Interviewer: The site on our target, an alphaproteobacterial RES domain-containing protein, mixes greasy helical side chains with charged ones. How does a 65-residue minibinder cover the first kind while accommodating the second?

The target is: MGSSGRVHDRAILDALEAADVVSFSQTVWRITRSGRDPIRGSAADGRWSPGGTVEVLYTSSLEREGALAEIGFRLSLEPVWPSRIAHEIHEIGVQAQRTLHLADMASLGPLGIDVSRYTSFDYTATQAVAAAAHFLEFDGLIVPSARHQSQNLVIFMDRDAAGTLDVRASEAVDWNAWRQGRIV

The starting binder is: SEFTKEFISQNKDAARKEGAGMSKYEKKKMIAKYLPAFLKKQGIDDVTLQEYMDAVNETYAVITQ

Here is the predicted structure of the unmutated complex.
Amino acid sequence: MGSSGRVHDRAILDALEAADVVSFSQTVWRITRSGRDPIRGSAADGRWSPGGTVEVLYTSSLEREGALAEIGFRLSLEPVWPSRIAHEIHEIGVQAQRTLHLADMASLGPLGIDVSRYTSFDYTATQAVAAAAHFLEFDGLIVPSARHQSQNLVIFMDRDAAGTLDVRASEAVDWNAWRQGRIV
Amino acid sequence: SEFTKEFISQNKDAARKEGAGMSKYEKKKMIAKYLPAFLKKQGIDDVTLQEYMDAVNETYAVITQ
């Protein structure tokens, strides 16, 4: 019979203290509904939500096709493709000084994340990591996309990096063309 | 939570002194260094990660008043 008695889950905190920390200064791609503020965070319980009232900028992909794949997947879960909802893809400049680089699946196992279930909707382990990262005062995370062979940037909106977000370009997304494989 | 009050009572003056001039992150790291030893000395071994992080944050709030 295993004991669950631990002072705390030090494995997550110790692993994050040892993890690669990078200064991130790049363009990312994020998709929103048309008319929405492209740099507005959300406190919704996403995969990398630290919990509570902390807002997070989700689905800022390091690759344009990664952003399309993430949102395209979410839209495909609807019983009928929501053809009347217009989206824009945005190019956003970001400067984040203390970003955890957890960029590949091998980085996630030591954090208690079951990689075989990473694409599932059970976010318990990733949210615990996000809570620990936020507790340690990181700006955000670079993590693998669940939906594409690319990386996402996750920004905690109560950090200084949020003030660096600079929308550089926006364009409408042609979902019909994307679904037919005609655009990237 | 009760361990948090005792930890603060025993350590706040020393923590304020040691933490003078430190950034928020540095102060929290300092507090986090001492809390595990305190819990072990008290025989407490069933603290969740959230309880641990809350205790550090509460201690931080006290020493920065």

Designer: We can compare mutants with the baseline, meaning the best design so far. Every structure and outcome here is a computed view of the interface, not a laboratory measurement.

Interviewer: Binder Pro36, in helix 2, has no consistent target contact. If we make P36D, do we lose affinity?

Designer: No, we gain predicted affinity. Asp36 forms a salt bridge with target Arg10, which probably explains the gain. P36D joins the baseline.

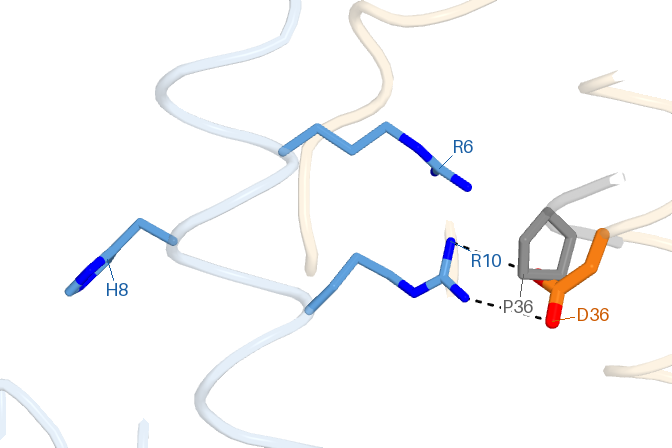
P36D with target Arg6, His8 and Arg10; in close-ups the old side chain is gray, the new one orange and target residues blue. These views use one predicted model apiece and draw its polar contacts as dashes; the text goes by what most predictions agree on, which may be fewer bonds.

Interviewer: Binder Val56, in helix 3, rests against target Phe135. Is V56W going to bind worse?

Designer: Yes, far worse in the prediction, with no reliable placement of the binder. Tryptophan is probably too bulky for the space beside Phe135. Val56 stays.

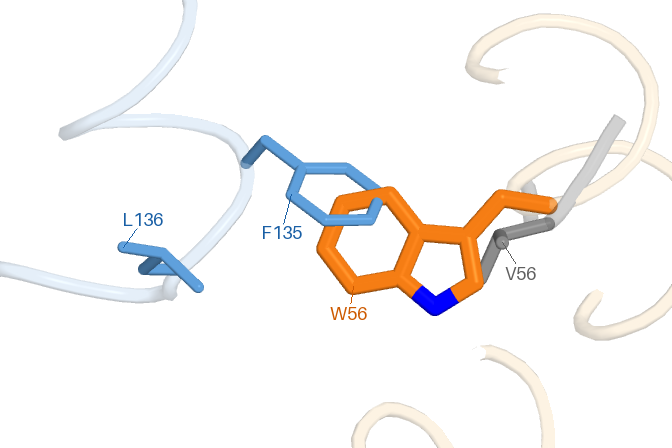
V56W laid onto the earlier design's pose, with target Phe135 and Leu136.

Interviewer: Binder Leu49, in helix 3, contacts target Asp9 and Leu13, with a backbone hydrogen bond to Asp9. Would L49G bind less well than the baseline?

Designer: Yes, it is predicted to bind much less well, and its position becomes uncertain. Glycine removes the nonpolar side chain and may also loosen the helix. We keep leucine.

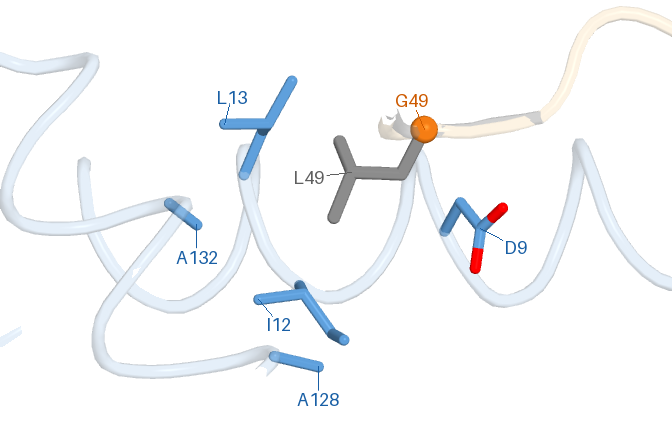
L49G laid onto the earlier design's pose, with target Asp9, Ile12, Leu13, Ala128 and Ala132.

Interviewer: Binder Asn57, also in helix 3, lies against target Phe135. Summarise the binding consequence of N57D.

Designer: Reduced predicted binding, without a dependable docked structure. A charge on so short a side chain may sit poorly against the aromatic ring. Asn57 remains.

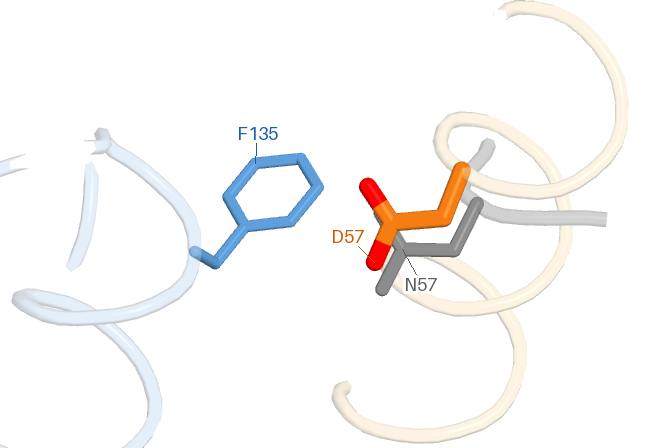
N57D with target Phe135.

Interviewer: Binder Ala32, in helix 2, makes no lasting contact. Would you keep A32R or drop it?

Designer: Keep it; modelled binding improves. Arg32 lies against target Leu13 and Phe135 and forms a salt bridge with Glu17. Arginine seems to suit this mixed surface, offering a hydrocarbon stem to the greasy residues and a positive tip to the acid.

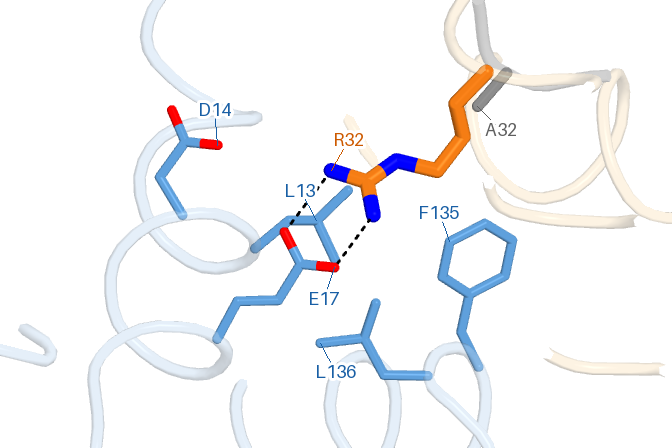
A32R with target Leu13, Asp14, Glu17, Phe135 and Leu136.

Interviewer: Asp46, in the binder's loop, makes a backbone hydrogen bond to target Arg6. Is D46R better, worse or the same for binding?

Designer: About the same, as predicted. Arg46 leans on Arg6 instead, apparently an even trade, so the baseline retains Asp46.

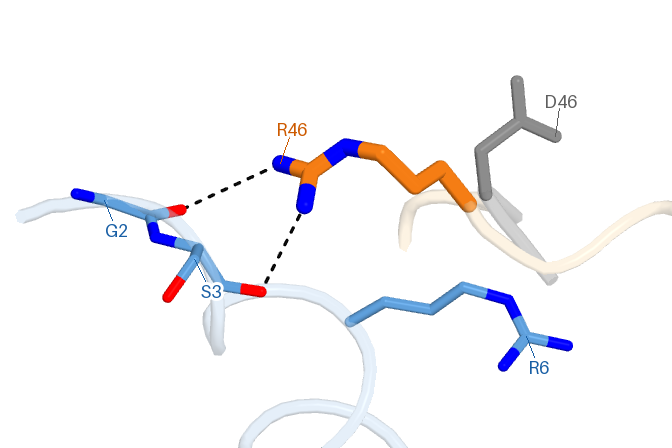
D46R with target Gly2, Ser3 and Arg6.

Interviewer: Binder Lys29, in helix 2, only grazes target Glu17. If we make K29Y, do we lose affinity?

Designer: Yes, predicted affinity falls sharply. Tyr29 finds no regular partner, and the binder sits differently on the target. Losing a positive charge may matter, but so faint a contact doesn't explain so large a loss. Lys29 stays.

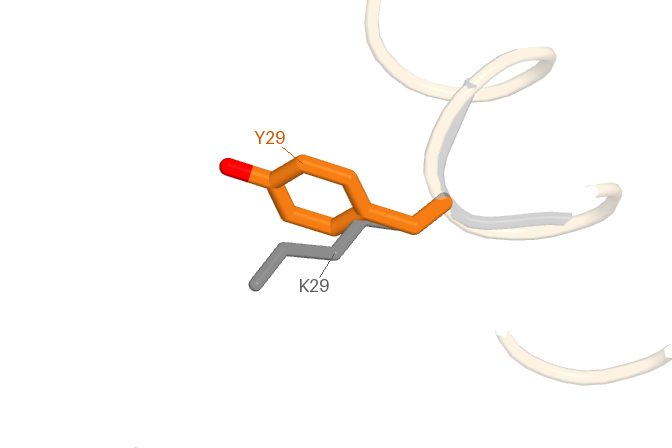
K29Y with the old binder laid onto the new pose and no target residue close enough to draw.

Interviewer: Back to binder Asn57, against target Phe135. Is N57E going to bind worse?

Designer: No, about equally in the prediction. Glu57 still meets Phe135 but lies near the like charge of target Glu137. Binder Met53 gains contact with target Ala132, while binder Lys28 loses its packing against Glu137. Glutamate's extra length may hold the charge clear of the ring where aspartate cannot. We stay with asparagine.

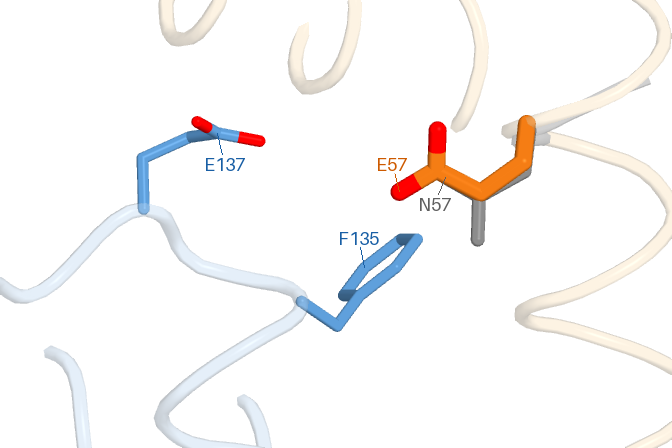
N57E with target Phe135 and Glu137.

Interviewer: Binder Tyr25, in helix 2, hydrogen-bonds to target Glu17 and touches Leu136 and Glu137. Would Y25R bind less well than the baseline?

Designer: No, it is expected to bind better, and we carry it forward. Arg25 lies against target Arg98 and Glu137, despite sharing Arg98's charge. The nearby acid may offset that repulsion, though the contacts don't fully account for the gain.

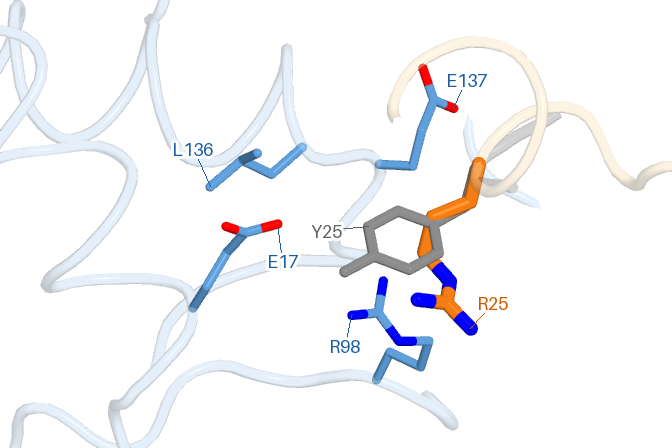
Y25R with target Glu17, Arg98, Leu136 and Glu137.

Interviewer: Binder Met53, in helix 3, sits against target Ala131 and Phe135. What is the binding consequence of M53W?

Designer: Greatly reduced predicted binding. Trp53 keeps both partners and adds target Ala132, but binder Asn57 loses touch with Phe135. The rigid ring may disturb the neighbouring fit even as it reaches further. Methionine stays.

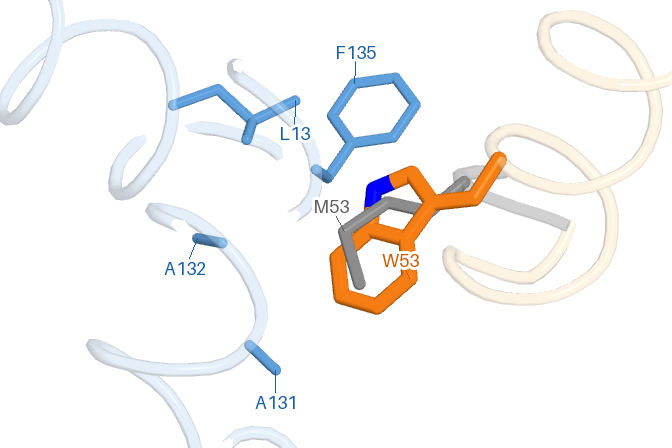
M53W with target Leu13, Ala131, Ala132 and Phe135.

Interviewer: Thr48, in the binder's loop, contacts target Gly5. Would you keep T48D or drop it?

Designer: Either way; computed binding hardly shifts. Asp48 just brushes target Arg6 and Asp9, suggesting that neither side chain contributes much here. The baseline keeps Thr48.

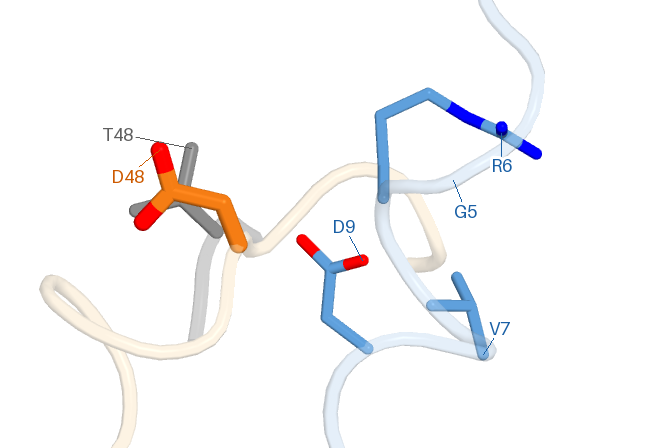
T48D with target Gly5, Arg6, Val7 and Asp9.

Interviewer: Binder Asp46 now has only a glancing contact with target Arg6. Is D46I better, worse or the same?

Designer: Essentially the same in predicted binding. Ile46 rests on target Gly5. Acidic, basic and greasy residues all fare alike, so this loop position probably bears little load. We leave it as aspartate.

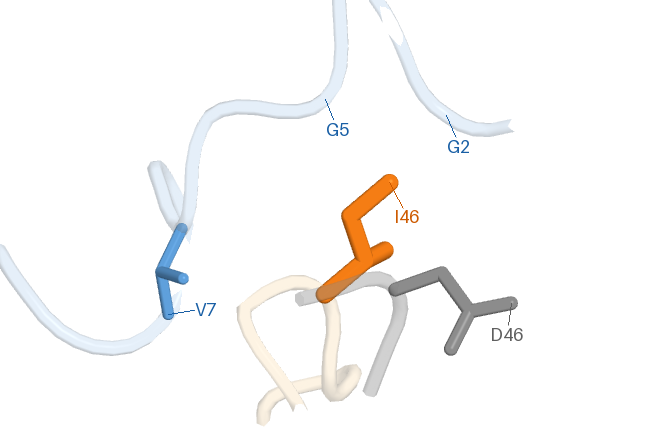
D46I with target Gly2, Gly5 and Val7.

Interviewer: Binder Met53 still meets target Ala131 and Phe135. If we make M53L, do we lose affinity?

Designer: Yes, modelled affinity falls. Leu53 holds those contacts and adds target Leu13, but binder Leu49 trades Leu13 for target Ala128, and binder Lys28 stops packing against target Glu137. Methionine's flexible, unbranched chain seems to fit better than either a branch or a ring, so it remains.

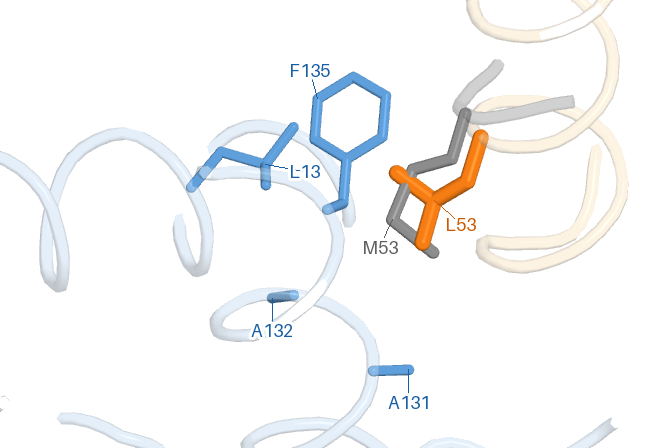
M53L with target Leu13, Ala131, Ala132 and Phe135.

Interviewer: Binder Asp36 has its salt bridge with target Arg10. Is D36K going to bind worse?

Designer: Yes, the prediction is worse. Lys36 has no stable target contact. Like proline, it cannot pair with arginine, which supports the idea that the negative charge is what helps. We keep Asp36.

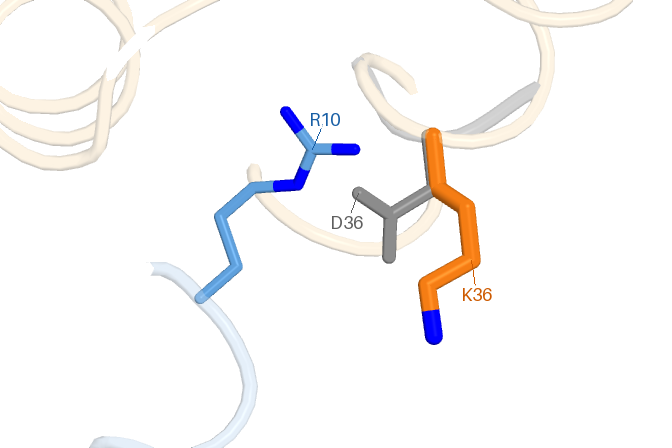
D36K with target Arg10.

Interviewer: Binder Lys28, in helix 2, lies against target Phe135 and Glu137, hydrogen-bonding to the former's backbone and forming a salt bridge with the latter. Would K28R bind less well than the baseline?

Designer: Yes, far less well by prediction. Arg28 keeps the hydrogen bond, the salt bridge and the Phe135 contact, but neither it nor binder Arg25 packs against Glu137. Its broader tip may crowd this corner, although that only partly explains such a drop. Lys28 stays.

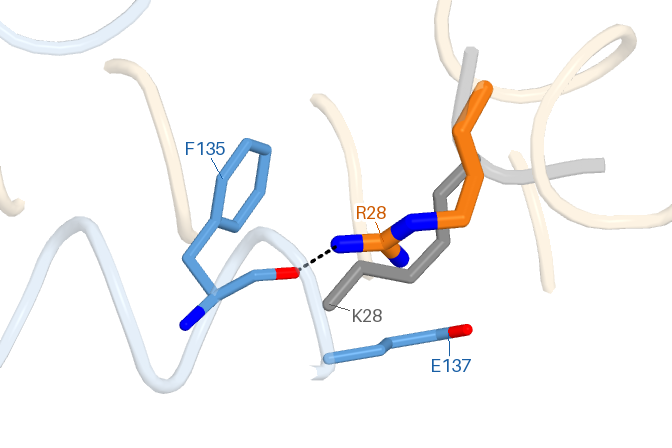
K28R with target Phe135 and Glu137.

Interviewer: Which design comes out best overall?

Designer: P36D+A32R+Y25R. It is predicted to bind far better than the start, and its interface is modelled with confidence.

Its sequence is: SEFTKEFISQNKDAARKEGAGMSKREKKKMIRKYLDAFLKKQGIDDVTLQEYMDAVNETYAVITQ

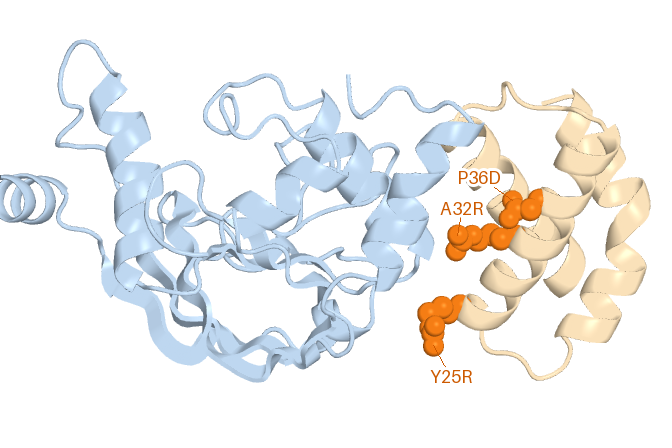
The whole final complex, with the target pale blue, the binder pale orange and the side chains of P36D+A32R+Y25R as orange spheres.

Interviewer: So what does this target want from a binder?

Designer: The predictions favor closely fitted packing from helix 3 and matched charges from helix 2. On helix 3, binder Leu49 and Tyr52 cover target Arg10 and Leu13, while binder Met53, Val56 and Asn57 gather around target Phe135. The preferred side chains are hydrophobic at 49, flexible and unbranched at 53, and compact at 56, with asparagine or glutamate at 57.

On helix 2, they favor an acid at 36 for target Arg10, arginine at 32 for target Glu17 and the greasy patch, and arginine at 25 with lysine at 28 beside target Glu137. Binder Lys24 also pairs with Glu137, though no mutant tests it or Tyr52. Binder loop positions 46 and 48 look tolerant.

On the binder, the predictions argue against tryptophan at 53 or 56, leucine at 53, glycine at 49, aspartate at 57, lysine at 36 and tyrosine at 29. Even arginine at 28 is disfavored, so shape appears to matter there as well as charge.